Fitting a Minibinder to a Charged Surface on YbiA

A surface crowded with arginine and lysine poses an awkward chemical problem. These side chains end in positive charges that attract carboxylates, but water competes for those charges, and their long stems can also rest against nonpolar groups. The site considered here, on the N-glycosidase YbiA from Burkholderiaceae, mixed such residues with tryptophans. All structures and binding effects described here were computed rather than measured.

The target sequence: MHRIGNFTAFFGADDAFSNWHRCRFEYRGQQFTSVEQFMMFAKAKLFDDEASATAVLSTNDPRDQKALGRKVTGFDATLWEARRESIVFVGCREKFGQNPGLRSVLLASAPTVLVEASPWDRIWGVGLRERDPLIADPSKWRGLNLLGTTLMRVRDALA

The starting binder, 89 residues long: QKSLNKLFDEVFDELFKKYLGVEYDDYDDGDSPDDLVYDLREDGVDPNDSELKKSIEALYDIIEDILEENPDLSLEELYDRTEKKLKER

A model of the two together, with the target as the first chain:
């Protein structure tokens, strides 16, 4: 991760804030190895695709989980857009709430604004590379930064 | 920036399909070049093909650069300029 003014930019699975970061947490009796796995499992369940839900749990590789999530049957973009933030909030809350080391990293990032510096992801990230000075200028962001926003909500909830 | 992202996505998807012969199906979250190459493994593509990844990254960069300088382009204009730049590579 990289700090620019009041912003903390992060990118990649080695970063604790990434949904691809390997960890362990439990939700309603089910174990997960990343927020990505949780998100894709919840997506499959939302659209009643039990085969995809089972397949997502059978792999710990976030690349496979994301690919499985793109193939979920019965997908409705409007419903997904309405639900994806609350789903990722639950996943991140359990990840950081159940792992004291990760929780400490999240709380220590306050009061900075968390930014997913994915050059490619304009939904969860900002469409800018981690060391881009435009990270510090939200009017120049190319994406919604939904992951950064969600992580700041989780940070507040766990404080 | 939402309308610019939609214009970006429409041009990207069309040129990706034209030059790779595979439909890019974006029903949910944004995909990286790595994700796109990985999805093509079912079509026999090496999931670690670094040259294909670089070509996809170049497509992203070309569209983004054109839109940054020309935010008022029509879909057809953006497509034509992007395709011209791709052919110059």
């Amino acid at each position: 991760m990289h700090r620019i003014g009041n912003f903390t930019a992060f990118f990649g699975a080695d970063d604790a804030f990434s949904n691809w970061h390997r960890c362990r947490f439990e939700y309603r009796g089910q174990q997960f190895t990343s927020v990505e796995q949780f998100m894709m499992f919840a997506k499959a369940k939302l659209f009643d695709d039990e085969a995809s839900a089972t397949a997502v749990l059978s792999t710990n590789d976030p690349r496979d989980q994301k690919a499985l999530g793109r193939k979920v049957t019965g997908f409705d973009a409007t419903l997904w857009e309405a639900r994806r933030e609350s789903i990722v909030f639950v996943g991140c809350r359990e990840k950081f709430g159940q792992n004291p080391g990760l929780r400490s990293v999240l709380l220590a990032s306050a009061p900075t604004v968390l930014v997913e510096a994915s050059p490619w992801d304009r939904i969860w990230g900002v469409g800018l590379r981690e060391r881009d000075p435009l990270i510090a200028d939200p009017s120049k962001w190319r994406g919604l930064n939904l992951l950064g926003t969600t992580l700041m909500r989780v940070r507040d909830a766990l404080a | 920036q939402k309308s610019l992202n939609k214009l970006f996505d429409e041009v990207f998807d069309e040129l990706f399909k034209k030059y790779l012969g595979v439909e890019y199906d974006d029903y949910d979250d944004g995909d990286s070049p790595d994700d796109l190459v990985y999805d093509l493994r079912e079509d026999g593509v090496d999931p670690n093909d670094s040259e294909l990844k670089k070509s996809i990254e170049a497509l992203y960069d070309i569209i983004e650069d054109i839109l940054e300088e020309n935010p008022d382009l029509s879909l057809e204009e953006l497509y034509d300029r992007t395709e011209k730049k791709l052919k110059e590579r």

Each round mutated the binder and compared the result with the working design, the best one up to that point.

Round 1 tested Tyr38Ile. The tyrosine, on the binder's second helix, lay against the target's Arg63, Asp64 and Ala67 and hydrogen-bonded to Asp64. The mutant was predicted to underperform the working design and was dropped. It could not be placed reliably, perhaps because isoleucine lacked the ring's reach and flat face.

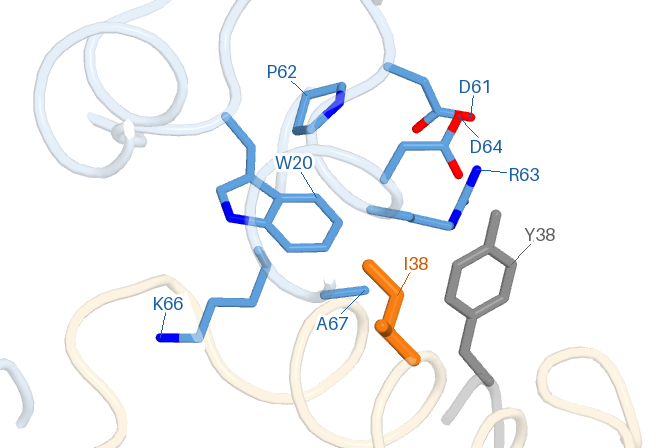
Tyr38Ile near the target's Arg63, Asp64 and Ala67, with the old side chain gray, the new one orange and target residues blue. In every panel, a dashed line is a polar contact in that particular model; some don't hold up in repeat predictions, and the text doesn't count them.

Round 2 made Asp31His, at a loop aspartate that formed salt bridges with the target's Lys66 and Arg70. This was a probable improvement and was kept. The histidine rested against Arg70, while the binder's Asp35 gained a salt bridge to that arginine and its Asn48 a hydrogen bond to the target's Arg63. Possibly a neighboring acid took over the charge pairing while the ring added surface contact.

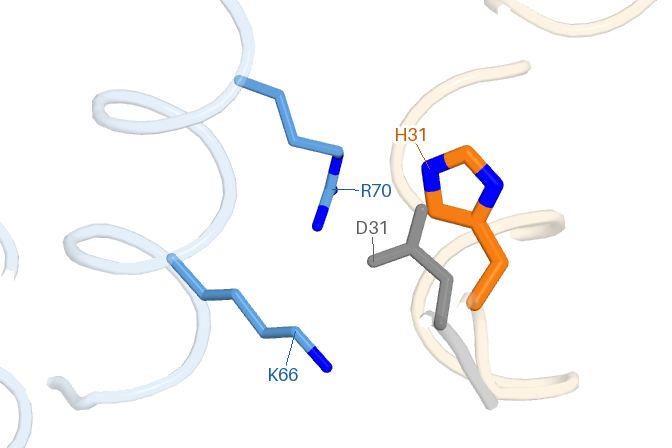
Asp31His beside the target's Lys66 and Arg70.

Round 3 tried Asp35Asn. This second-helix aspartate now paired with the target's Lys66 and Arg70. Once the amide was introduced, the predicted interaction weakened sharply, and the mutation was discarded. No dependable binding mode emerged. Asparagine is nearly the same shape as aspartate, so the missing charge was the likely cause.

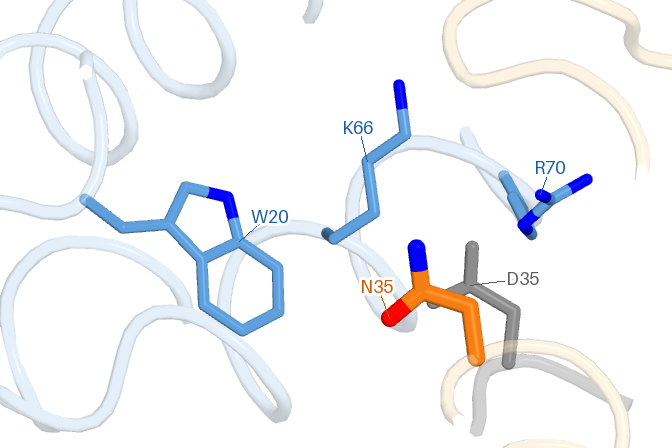
Asp35Asn with the target's Trp20, Lys66 and Arg70.

Round 4 combined Asp28Ala/Ser32Thr/Asp39Tyr. On the target, Asp28 touched Phe75 and sat near the like charge of Glu81, Ser32 touched Trp120, and Asp39 paired with Arg70. The binder bearing all three fell far below the working design in the prediction and was set aside. Its placement was uncertain, so no single mutation could be blamed.

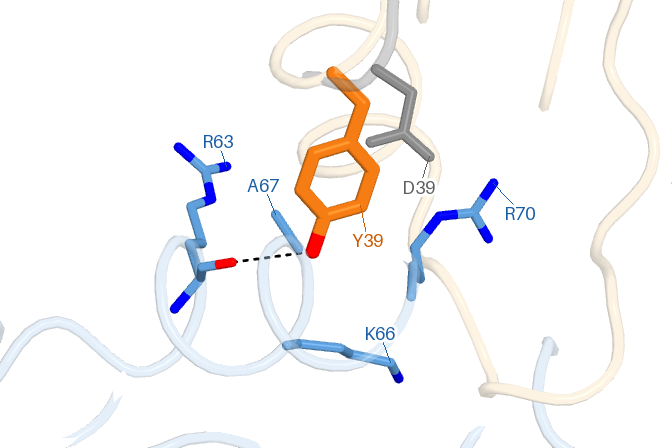
Asp39Tyr among the target's Arg63, Lys66, Ala67 and Arg70.

Round 5 introduced Ser32Thr/Pro33Leu/Glu64Ser. Ser32 and Pro33, at the start of the second helix, touched the target's Trp120, while Glu64 on the third helix paired with its Arg122 and Arg142. The variant's modelled hold was stronger, and it became the working design. The binder shifted: Thr32 met the target's Trp20, Leu33 lay on Trp120, and Ser64 made no lasting contact. The binder's Asn5 left Arg122 for the target's Trp141 backbone. Leucine may have suited the indole better than proline, though its contribution was not isolated.

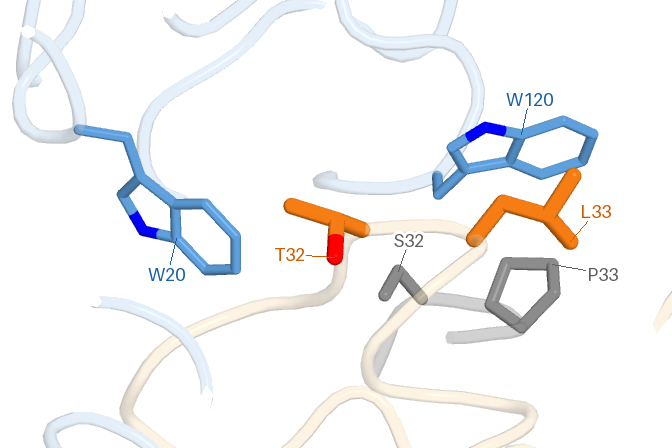
Ser32Thr and Pro33Leu with the target's Trp20 and Trp120.

Round 6 returned to Asp28Ala/Asp39Tyr. Asp28 now touched the target's Phe75 and bonded through its backbone to Arg84, while Asp39 still paired with Arg70. This binder was predicted to outbind the working design and replaced it. The pose moved again. Ala28 formed a backbone-to-backbone hydrogen bond with the target's Arg122, and Tyr39 lay along the target's Arg63, Lys66, Ala67 and Arg70, bonding to the Arg63 backbone. This variant differed from that of round 4 only by Pro33Leu/Glu64Ser, so the pair's benefit apparently depended on one or both of those changes.

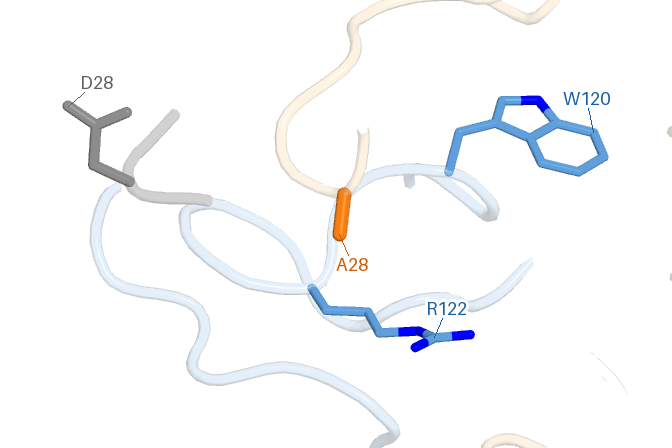
Asp28Ala near the target's Trp120 and Arg122, with the old binder laid onto the new pose.

Round 7 made Asn5Ser/Asp29Ala/Leu33Phe/Asp61Leu. Asn5, on the first helix, bonded to the target's backbone at Ser139 and Trp141. Asp29 and Asp61 paired with the target's Lys66 and Arg129, respectively, and Leu33 covered its Trp120. The set was a probable severe impairment and was rejected. The binder found no convincing position, plausibly because widely separated polar anchors were disturbed together.

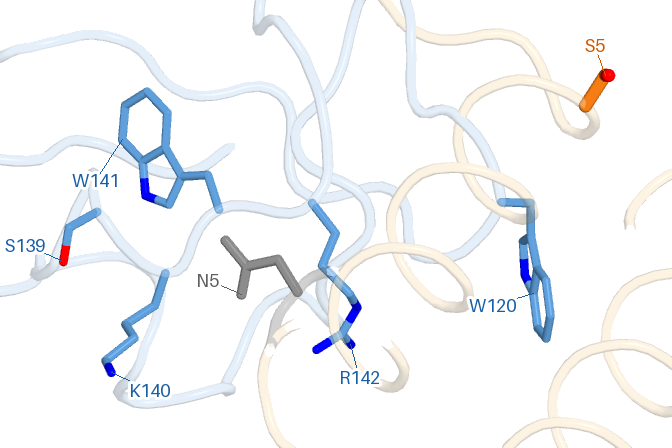
Asn5Ser near the target's Ser139, Trp141 and Arg142, with the variant laid onto the earlier design's pose.

Round 8 tested Pro47Lys, at a loop position that by then had no stable target contact. With lysine introduced, the computed interaction persisted essentially unaltered, and proline stayed. The lysine also failed to engage the target, which probably explained the indifference.

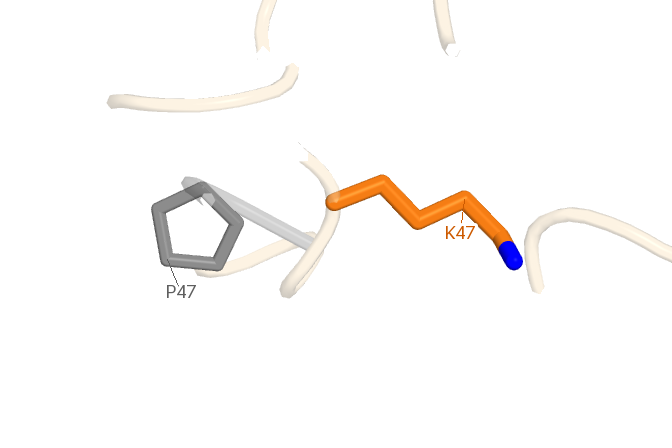
Pro47Lys, with the old binder laid onto the new pose and no target residue close enough to draw.

Round 9 tried Asp13Phe, replacing a first-helix salt bridge to the target's Arg122. The mutant was predicted to perform far worse than the working design and was abandoned. Phenylalanine found no steady partner, and the binder's Asp9, Tyr24 and Ala28 stopped leaning on Arg122. The aspartate had probably held that flexible arginine where its neighbors could use it.

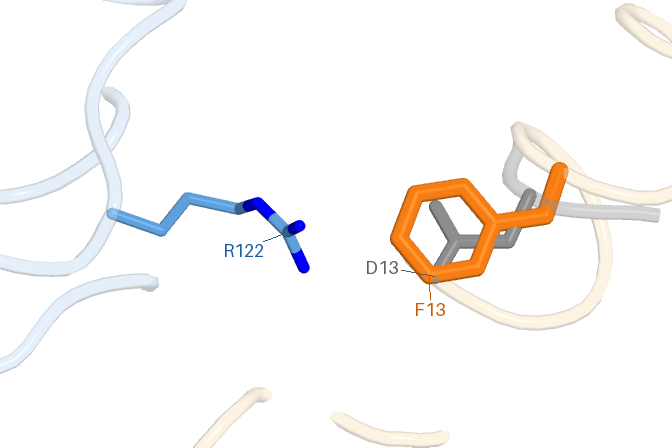
Asp13Phe beside the target's Arg122.

Round 10 combined Leu4Trp/Asn5Leu/Asp26Glu/Tyr38Leu. On the target, Leu4 grazed Lys140, Asn5 bonded to the Ser139 and Trp141 backbone, the main chain of Asp26 bonded to Arg70, and Tyr38 touched Arg63. The variant's predicted hold was much weaker, and it was not kept. Trp4 reached the target's Leu134, and Glu26 and Leu38 preserved the old contacts, but Leu5 could not make the amide's hydrogen bonds. Extra nonpolar contact may have been poor compensation.

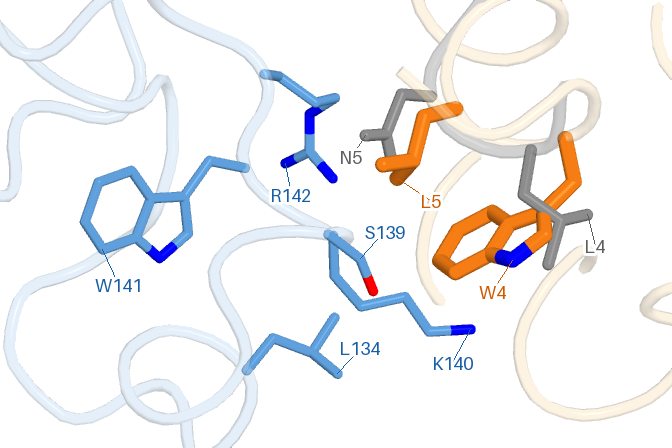
Asn5Leu and Leu4Trp with the target's Leu134, Ser139, Lys140 and Trp141.

Round 11 made Tyr60Met. This third-helix tyrosine lay against the target's Pro119, Trp120 and Arg129 and hydrogen-bonded to its Arg142 and the Gly127 backbone. The methionine binder was expected to underperform the working design, so tyrosine remained. Methionine still touched Pro119 and Trp120 but lost the rest, suggesting that this spot rewarded a ring with a polar tip.

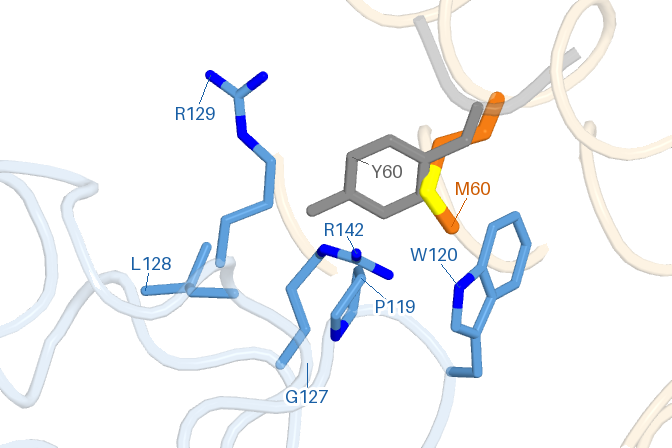
Tyr60Met among the target's Pro119, Trp120, Gly127, Arg129 and Arg142.

Round 12 introduced Asp9Asn/Tyr24Phe/Tyr38Phe/Leu73Ile. Asp9 paired with the target's Arg122, Tyr24 touched that arginine and bonded to the target's Trp120 backbone, Tyr38 touched the target's Arg63, and Leu73 had no lasting partner. The set was a probable improvement and was carried forward. Asn9 hydrogen-bonded to both Arg122 and the target's Arg142 backbone, Phe24 rested on Trp120 and Arg122, Phe38 stayed on Arg63, and Ile73 remained unengaged. The binder's Gly30 gained a main-chain bond with Trp120, perhaps replacing the lost tyrosine bond. The credit could not be divided.

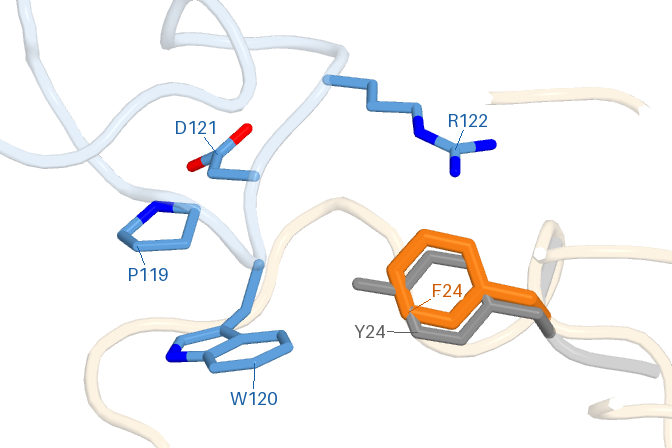
Tyr24Phe beside the target's Trp120 and Arg122.

Round 13 tested Tyr39Phe/Glu42Pro/Ile56Thr. On the target, Tyr39 lay along the helix bearing Arg63 and bonded to its backbone, Glu42 paired with Lys71, and Ile56 touched Trp120. Once these were introduced, the modelled interaction weakened greatly, and they were discarded. Phe39 and Thr56 kept their nonpolar contacts, but the hydroxyl bond and salt bridge vanished. Proline may also have distorted the binder's second helix.

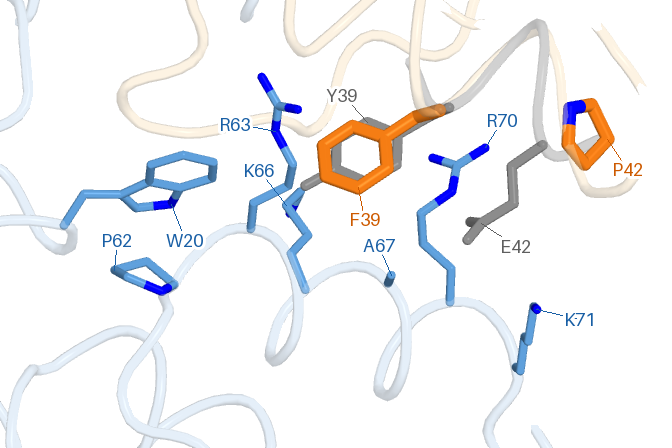
Tyr39Phe and Glu42Pro with the target's Arg63, Lys66, Arg70 and Lys71.

Round 14 restored starting residues with Phe24Tyr/Ala28Asp/Leu33Pro/Ser64Glu. On the target, Phe24 and Leu33 touched Trp120, Ala28 bonded to the Arg122 and Ile123 backbone, and Ser64 brushed Arg142. This binder greatly underperformed the working design in the prediction and was dropped. The pose shifted, taking Tyr24 to the target's Arg70 and Asp28 to a salt bridge with its Lys43. Pro33 stayed on Trp120, and Glu64 regained its arginine partners. The added ion pairs apparently could not offset the displaced loop.

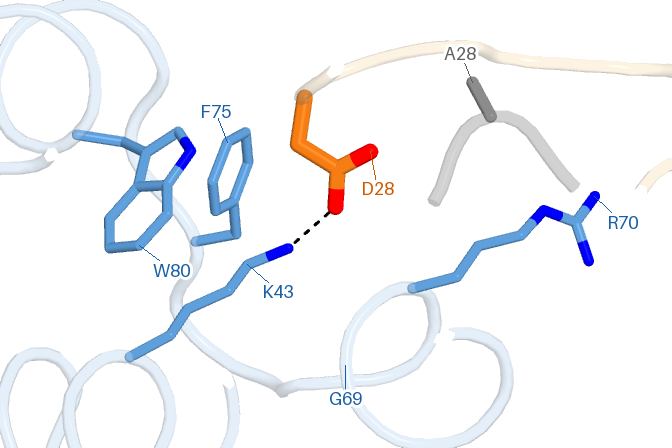
Ala28Asp near the target's Lys43 and Phe75, with the old binder laid onto the new pose.

Round 15 made Asp13Glu/Tyr27Arg/Asp35Ser/Glu57Asp. Asp13, Asp35 and Glu57 paired with the target's Arg122, Arg63 and Arg129, respectively, and Tyr27 leaned on its Arg70. The variant's computed hold was far weaker, and it was rejected. No trustworthy pose was obtained. Neutralizing position 35 again, putting arginine beside arginine and altering the reach of the acids could each have contributed.

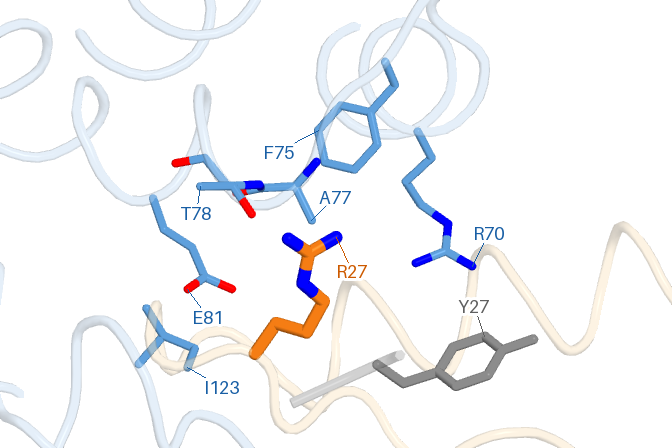
Tyr27Arg near the target's Arg70, with the variant laid onto the earlier design's pose.

Round 16 tried Pro71Glu, in a binder loop with no persistent target contact. The mutant was predicted to match the working design and was not adopted. Glutamate found no partner either, so extra negative charge away from the interface seemed to offer nothing.

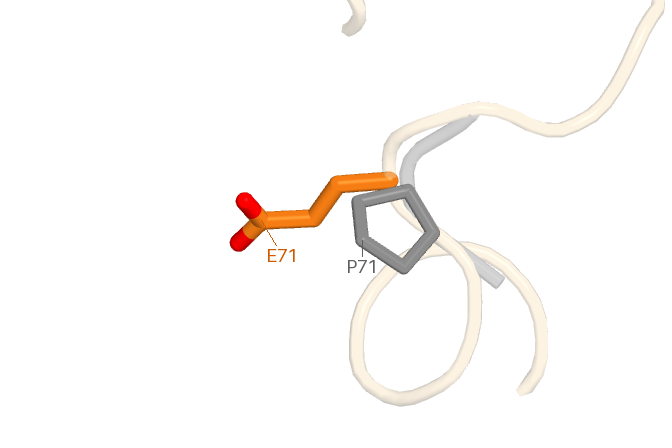
Pro71Glu, with no target residue close enough to draw.

Round 17 combined His31Asp/Leu33Phe/Glu42Gly/Ser50Ala. On the target, His31 now touched Gly12 and Trp20 and bonded through its backbone to Ser118, Leu33 covered Trp120, and Glu42 paired with Lys71. Ser50 had no steady partner. The set was a probable large impairment and was set aside. Phe33 still met Trp120 and Ala50 stayed free, but Gly42 lost the salt bridge, and Asp31 sat near the target's Glu116 and Asp121. Repulsion in this acidic patch was one plausible cause.

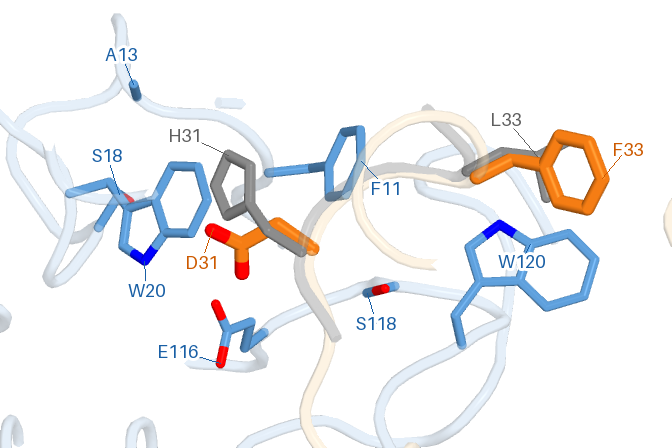
His31Asp and Leu33Phe with the target's Trp20, Glu116, Ser118 and Trp120.

Round 18 tested Asp26Glu/Ala28Val/Asp61Ile. The backbone of Asp26 bonded to the target's Arg70, that of Ala28 to its Arg122 and Ile123, and Asp61 paired with its Arg129. With these introduced, the predicted interaction weakened, and the working design stood. Glu26 kept its bond, but Ile61 merely touched Arg129. Val28 bonded instead to the target's Asp121 and Arg122, and the binder's Gly30 lost its bond to Trp120. Both the missing charge and a crowded loop may have mattered.

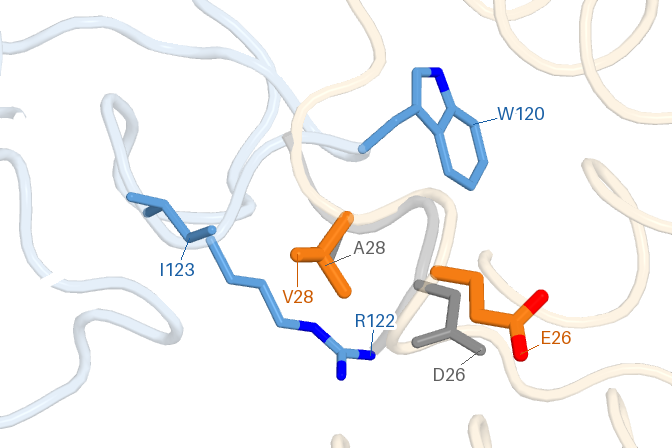
Ala28Val and Asp26Glu with the target's Trp120, Arg122 and Ile123.

The best design overall came from round 12 and carried the mutations of rounds 2, 5, 6 and 12. It was predicted to bind far better than the starting binder, with a confidently modelled interface.

Its sequence: QKSLNKLFNEVFDELFKKYLGVEFDDYADGHTLDDLVFYLREDGVDPNDSELKKSIEALYDIISDILEENPDISLEELYDRTEKKLKER

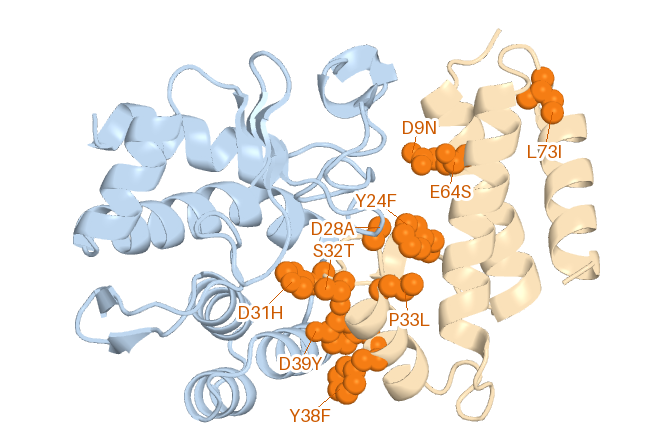
The final complex, with the target pale blue, the binder pale orange and side chains that differ from the start as orange spheres.

The predictions favored a nonpolar collar around the target's Trp120, formed by the binder's Phe12, Phe24, Leu33, Leu36, Ile56 and Tyr60. They also favored small residues, Ala28 and Gly30, where the binder's loop bonded to the target's backbone, followed by histidine at 31. Tyrosine suited binder positions 39 and 60, offering both a ring and a hydrogen bond, while 38 did best with an aromatic residue and 5 and 9 with amides.

Acids were favored at particular places. The binder's Asp13 and Asp35, facing the target's Arg122 and Arg63, had the clearest support, and evidence from combined mutations suggested keeping Asp29, Glu42, Glu57 and Asp61. The predictions argued against stripping those charges, trading hydrogen-bonding groups for nonpolar bulk, or placing an acid near the target's Glu116 and Asp121. Although this surface was rich in positive charge, the preferred binder had fewer acids than the starting one and relied on shape and backbone hydrogen bonds alongside well-placed salt bridges.